Mutational analysis of a minibinder against an HPt domain-containing protein

The target was an HPt domain-containing protein from the Bacteroidota/Chlorobiota group, and the sequence used may represent a single domain of it. The site was a helical surface on which hydrophobic side chains lay among serines and lysines. All structures and outcomes described here were computational predictions, not experimental measurements.

Target sequence: MKTPYNYKFINTEYLYGVSENNDFLKKIFSLFKEQVQTLKKELPEFLNTKNYEDLAELIHKAKSSISIFGMTEQAESLKLLEKDIRNSLNPETYKDRIFDFISDCENAVSEIKILENTLS

Starting minibinder, 83 residues: EELVTFRFSRKNVRKLAKIAKKILSGDEEYEDADLPEDVYDYLIEVDETTDSEEVDITASSDDFFAVIGILAYVKNGEDFLLN

Modelled complex:
């Protein structure tokens, strides 16, 4: 009896509710991997340069992307972070919240690669 | 940003446009949905103007994720199948 991989960051049931077409899913995975590279570069850049308007916009876009993967806790965290940034609240917390999110995205990409290997 | 093209069935475009209209109208069921209004306006326009059984939609990957992510976010687990 085989022990299946236990996905901790992505929700595979949620994702299969979006699509069961493997080619479509693989395209979504590819686009998300590219977006994570952009997030890793630009989130720290906008934070370090205090470009809060672009920071909030990028966080807004990232929230949409991770929602496809059922990353509900991360999406809620980004919703609260975006709200704080747009209202100029709690700026001392942004760095840790952003880097925690980047770490979660990297872990999600690792899980996506595992899932991708199981598709036809 | 880089543009991508996805092929949707006309039925799926209509479904996406219908949900987009509910989100844009502020339906209480969708009050927590984040809404990229220009993306949803585009979907509604495509739904109103296309006569093809399949529709190619070209947008940035960010805009595409905004559409799919918002609609997938709504009502967790609602049947949302794309081509």
């Amino acid at each position: 009896m085989k022990t299946p991989y236990n996905y901790k960051f992505i929700n595979t049931e949620y994702l299969y509710g979006v699509s069961e077409n493997n080619d479509f899913l693989k395209k979504i995975f590819s686009l998300f991997k590219e977006q994570v590279q952009t997030l890793k570069k630009e989130l720290p850049e906008f934070l370090n340069t205090k470009n809060y308007e672009d920071l909030a916009e990028l966080i807004h876009k990232a929230k949409s992307s991770i929602s496809i993967f059922g990353m509900t806790e991360q999406a809620e965290s980004l919703k609260l972070l975006e709200k704080d940034i747009r209202n100029s609240l709690n700026p001392e917390t942004y760095k840790d919240r952003i880097f925690d999110f980047i770490s979660d995205c990297e872990n999600a990409v690792s899980e996506i690669k595992i899932l991708e290997n199981t598709l036809s | 940003e880089e543009l991508v093209t996805f092929r949707f069935s006309r039925k799926n475009v209509r479904k996406l446009a219908k949900i987009a209209k509910k989100i844009l109208s502020g339906d209480e069921e969708y009050e927590d949905a984040d809404l990229p209004e220009d993306v949803y306006d585009y979907l509604i326009e495509v739904d109103e103007t296309t006569d093809s059984e399949e529709v190619d939609i070209t947008a940035s990957s960010d805009d595409f994720f905004a559409v799919i992510g918002i609609l997938a976010y709504v009502k967790n687990g609602e049947d949302f199948l794309l081509n």

In the starting model, the binder's first strand laid V4 and F6 across a patch formed by target F24, K27 and L31. From its third helix, F65 and I68 reached a largely hydrophobic surface, D62 formed a salt bridge with target K61, and N76 touched target Y14. Each round tested one mutation against the parent sequence, meaning the best design up to that point.

Round 1 tested A66R in the binder's third helix, where the alanine had no steady contact with the target. Predicted affinity rose sharply, and the mutation was carried forward. The arginine packed against target S64 and the pose shifted: binder N12 gained a hydrogen bond to the backbone of target V18, binder L71 met the same valine, and binder F65 exchanged target F32 for S64. The benefit may have come as much from this reseating as from the arginine's own contact.

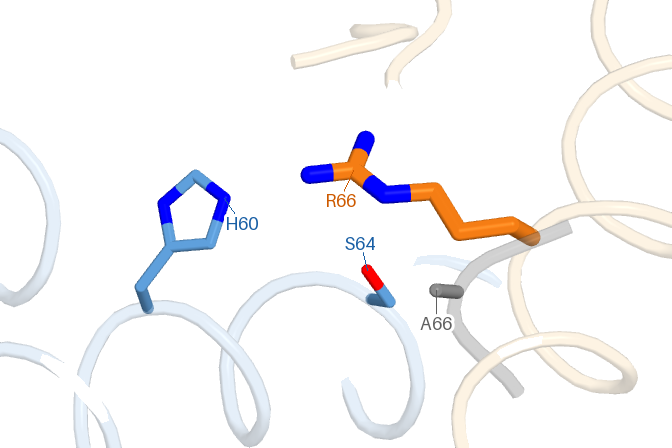
A66R is shown with target H60 and S64, with the old side chain in gray, the new one in orange and target residues in blue. Throughout, dashed lines are the polar contacts of just the one model drawn; the description keeps to bonds found in a majority of the models.

Round 2 introduced D34E at a binder loop residue that hydrogen-bonded to target H60. The variant ranked far lower and was discarded. Glutamate kept that bond, but binder N12 and L71 lost target V18, whose backbone bonded to binder K75 instead. Accommodating the extra methylene may have disturbed the fit elsewhere.

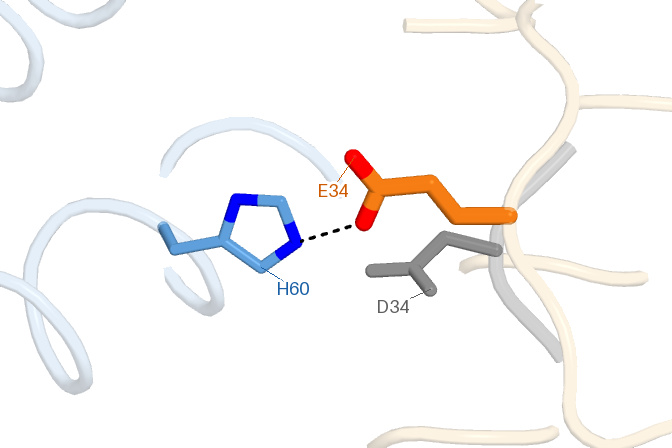
D34E is shown beside target H60.

In round 3, S61I replaced a third-helix serine that rested against target L31. The change was predicted to be strongly deleterious. Isoleucine still touched L31, but binder N12 and L71 lost target V18, and binder F65 lost target S64. The bulkier, branched side chain probably nudged the helix out of position.

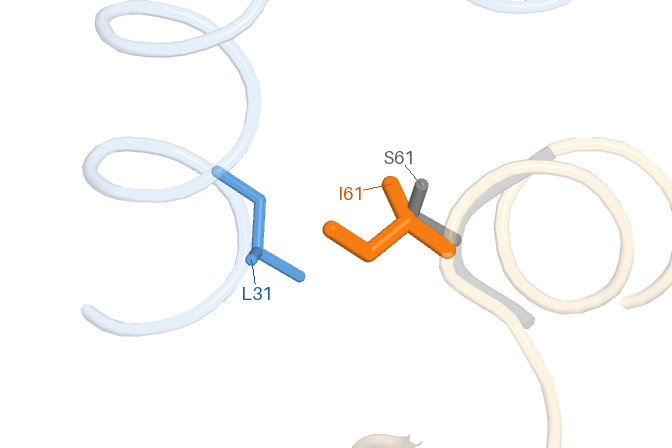
S61I is shown beside target L31.

Round 4 made F65I, at a third-helix residue whose ring contacted target L31, S64, S65 and I68. Predicted affinity fell steeply, and the binder could not be placed on the target with confidence. Isoleucine is also hydrophobic, but presumably lacked the reach and flat shape of the ring.

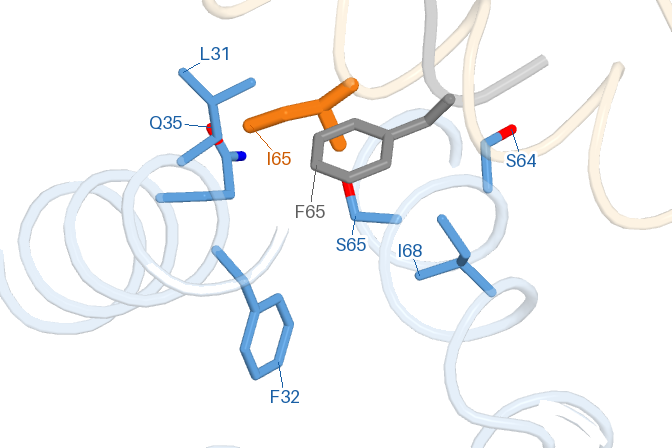
F65I is shown among target L31, F32, Q35, S64, S65 and I68.

Round 5 examined N12W in the first helix, where the asparagine hydrogen-bonded to the backbone of target V18. This was expected to hurt binding severely, and no reliable pose emerged. Tryptophan was probably too large to reproduce the close polar contact of a small amide.

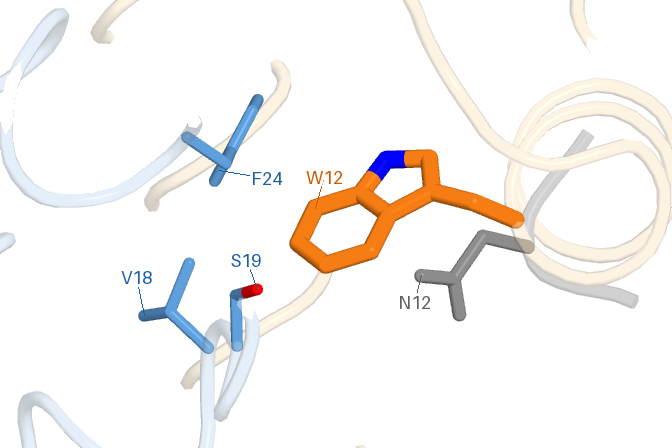
N12W is shown with target V18, S19 and F24.

In round 6, F65H replaced the ring lying against target L31, S64, S65 and I68. The design ranked far below the parent sequence, and its placement on the target was uncertain. Histidine is smaller and more polar than phenylalanine, which suggested that a flat ring alone was insufficient.

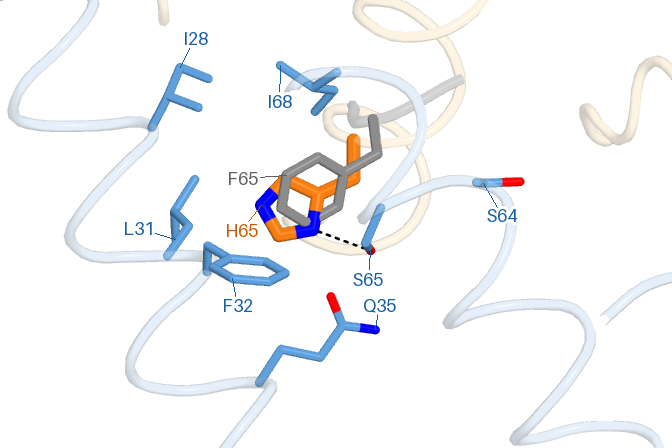
F65H is shown among target I28, L31, F32, Q35, S64, S65 and I68.

Round 7 tested F6V in the first strand, where the phenylalanine touched target F24, K27, I28 and L31. The mutation was predicted to be beneficial and joined A66R in the parent sequence. Valine retained only F24 and K27, and the backbone of binder T5 lost its hydrogen bond to target K27, but binder F65 gained target F32 and Q35. A smaller side chain on the strand may have let the helix settle more closely.

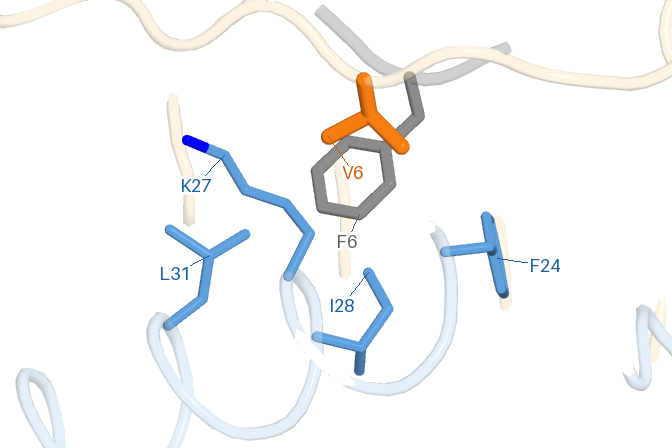
F6V is shown with target F24, K27, I28 and L31.

Round 8 reversed a loop charge with D79K, at a residue whose backbone hydrogen-bonded to target Y14. Predicted affinity rose, and the parent sequence became A66R/F6V/D79K. The lysine made no lasting contact itself, but binder A72 and E78 now packed against target Y14, and binder F80 traded target I68 for T72. The gain therefore seemed indirect, perhaps arising from a rearrangement of the loop.

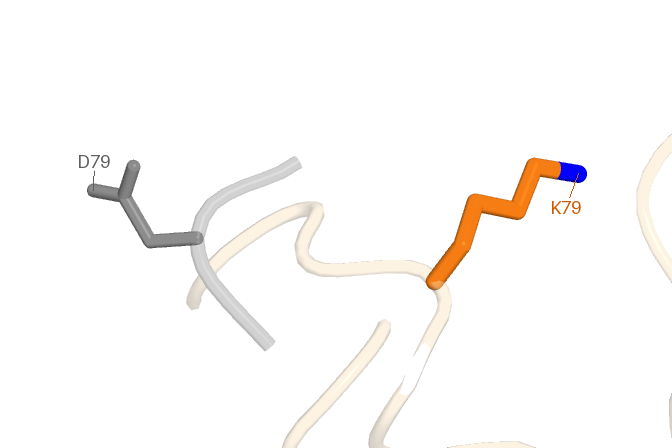
D79K is shown with the old binder laid onto the new pose and no target residue near enough to draw.

In round 9, D62T removed a third-helix aspartate that hydrogen-bonded to target Q35 and both packed and formed a salt bridge with target K61. The change was predicted to be neutral and was not kept. Threonine preserved only the packing on K61, and binder F65 lost target Q35. The polar bonds may have added little, as is common where water competes for them.

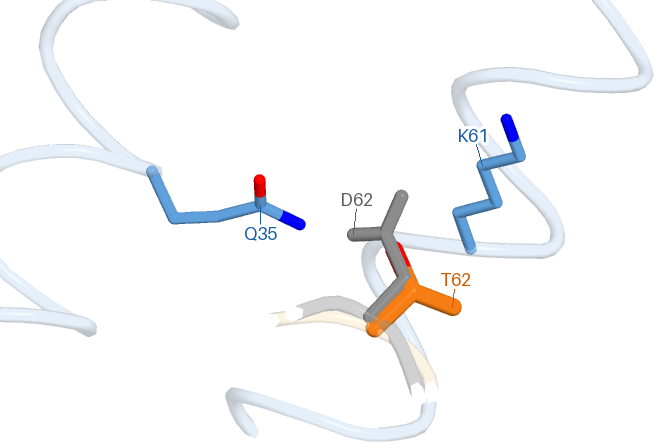
D62T is shown with target Q35 and K61.

Round 10 introduced F65L, where the phenylalanine now touched target L31, F32, Q35, S64, S65 and I68. Predicted affinity fell sharply. Leucine reached only Q35 and S65, and a new hydrogen bond from binder K75 to the backbone of target G17 did not compensate. As with isoleucine, an aliphatic side chain apparently could not fill the space occupied by the ring.

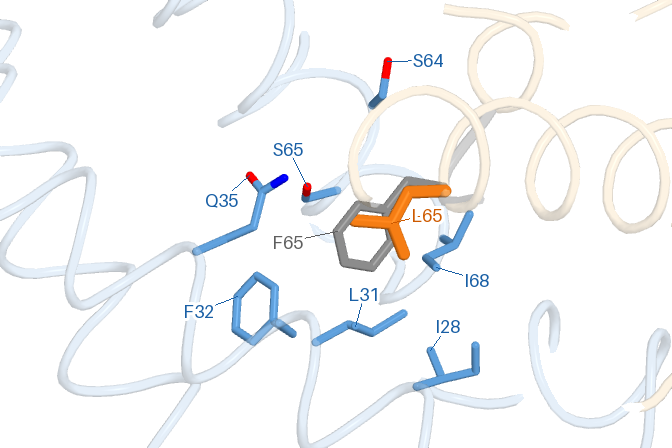
F65L is shown among target I28, L31, F32, Q35, S64, S65 and I68.

Round 11 made E53D at a loop position with no stable target contact. The variant ranked about level with the parent sequence, which was retained. Aspartate likewise made no steady contact, so shortening the side chain probably went unfelt at the interface.

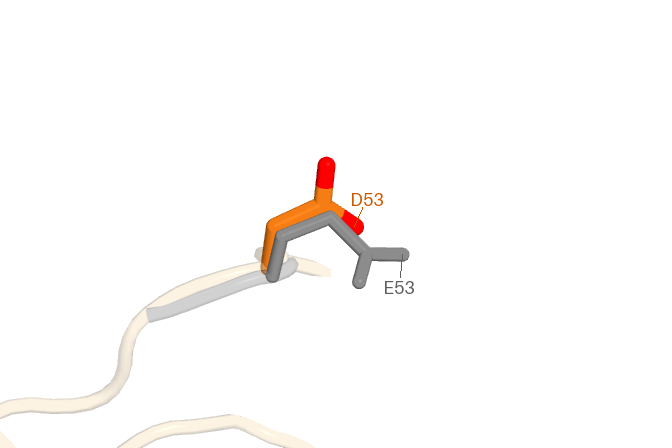
E53D is shown with no target residue close enough to draw.

Round 12 tested R10K at a first-helix arginine that did not consistently touch the target. Predicted affinity was essentially unchanged, and the mutation was set aside. Lysine kept the charge and also found no partner. Binder A72 lost target Y14, suggesting that this contact was dispensable.

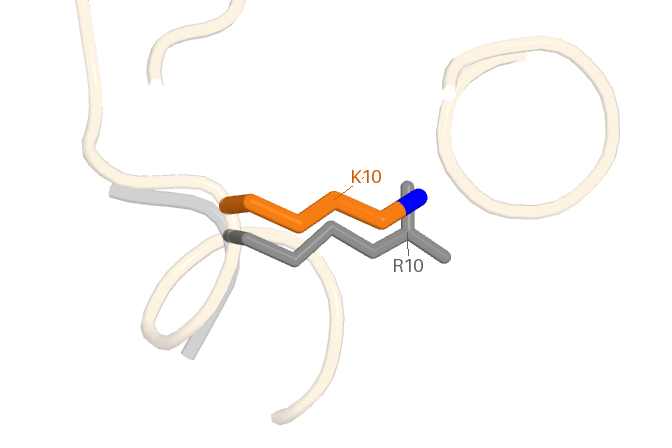
R10K is shown without target residues, none being near enough.

In round 13, F65H was applied to the updated parent sequence, whose phenylalanine contacted target L31, F32, Q35, S64, S65 and I68. It was again predicted to be strongly deleterious. Histidine held L31, S64 and S65 but lost Q35 and the hydrophobic F32 and I68, consistent with a need for a larger nonpolar ring. Binder F64, K75 and N76 gained contacts with target L31, V18 and Y14, respectively, while binder D62 lost target Q35 and binder F80 lost target Y14 and S67.

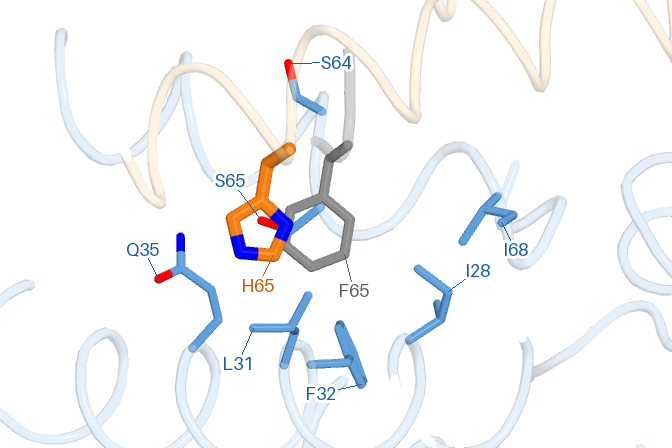
F65H is shown surrounded by target I28, L31, F32, Q35, S64, S65 and I68.

Round 14 examined F80M, at a loop residue lying against target Y14, S67 and T72. It was expected neither to help nor to hurt, and was not adopted. Methionine kept S67 and T72, while both it and binder A72 lacked contact with Y14. New packing by binder L81 against target S67 and I68 may have offset the loss.

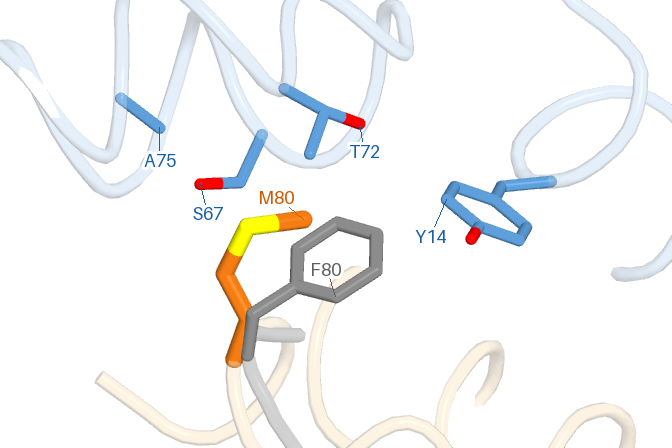
F80M is shown with target Y14, S67, T72 and A75.

In round 15, I68V shortened a residue of the binder's third helix that touched target F24, I28 and I68. The ranking barely moved, and the parent sequence stood. Valine contacted target V18 and I68, so one set of hydrophobic neighbours seemed to substitute for another.

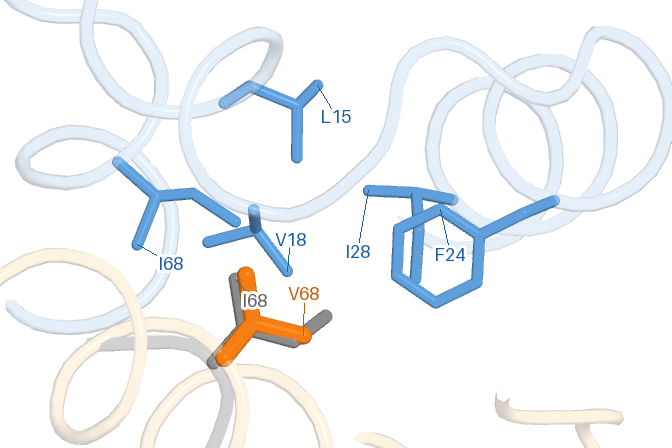
Binder I68V is shown among target L15, V18, F24, I28 and I68.

Round 16 introduced K75N at a third-helix lysine resting on target G17. The mutation was predicted to be neutral and was not carried forward. Asparagine hydrogen-bonded to the G17 backbone and binder L81 gained target S67, while binder D62 lost target Q35 and binder A72 lost target Y14. These changes plausibly cancelled out.

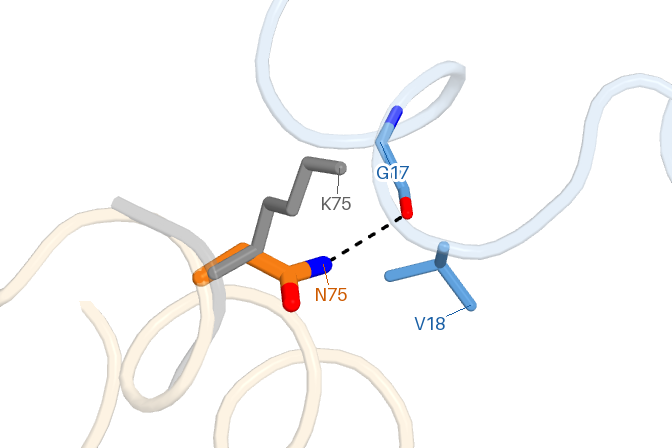
K75N is shown beside target G17 and V18.

Round 17 made D34T at the loop aspartate that hydrogen-bonded to target H60. Predicted affinity stayed about the same, and the aspartate was retained. Threonine had no steady contact, and binder F65 lost target Q35. The H60 bond thus appeared optional, supporting the inference that glutamate had been penalized for its length.

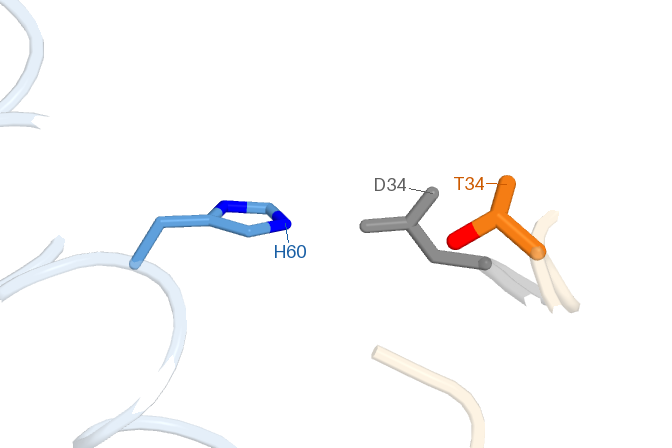
D34T is shown beside target H60.

Round 18 tested R7Q in the first strand, where the arginine only grazed target F24. The variant ranked alongside the parent sequence and did not replace it. Glutamine brushed F24 just as lightly, and the charge at this position probably mattered little.

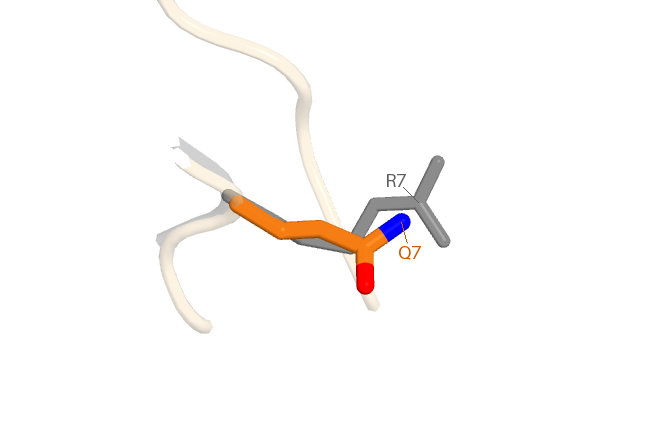
R7Q is shown with no target residue within drawing distance.

The best design overall was A66R/F6V/D79K, which ranked far higher than the starting binder and had a confidently predicted interface.

Final sequence: EELVTVRFSRKNVRKLAKIAKKILSGDEEYEDADLPEDVYDYLIEVDETTDSEEVDITASSDDFFRVIGILAYVKNGEKFLLN

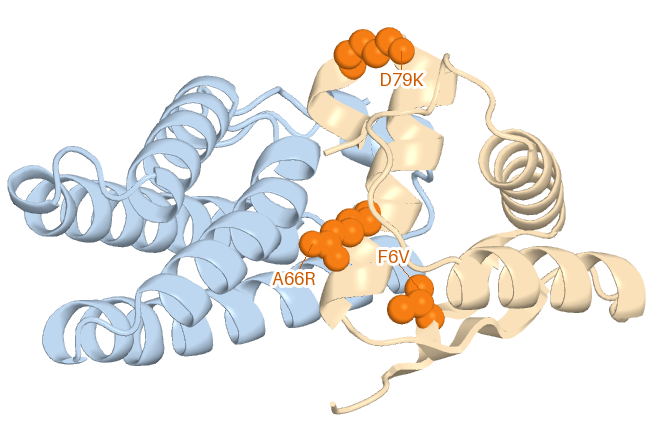
The final complex is shown with the target in pale blue, the binder in pale orange and the side chains that differ from the start as orange spheres.

Taken together, the predictions favored phenylalanine at binder position 65, spanning target L31, F32, Q35, S64, S65 and I68. They also favored a small polar residue over a bulky one at position 12, although tryptophan was the only alternative tried. Binder N12 and L71 together engaged target V18. Around this core, binder V4, V6, F8 and I68 covered the hydrophobic patch around target F24 and L31, with valine preferred to phenylalanine at position 6, while the end of the third helix and the following loop gathered around target Y14. Arginine at 66 and lysine at 79 were preferred to the original residues, probably for indirect reasons, since neither was among the final contacts.

The models tolerated threonine at binder positions 34 and 62, valine at 68, asparagine at 75 and methionine at 80, so the bonds to target H60 and K61 each seemed dispensable. The changes to avoid, according to the predictions, were isoleucine, leucine or histidine at binder position 65, and the added bulk of tryptophan at 12, glutamate at 34 or isoleucine at 61.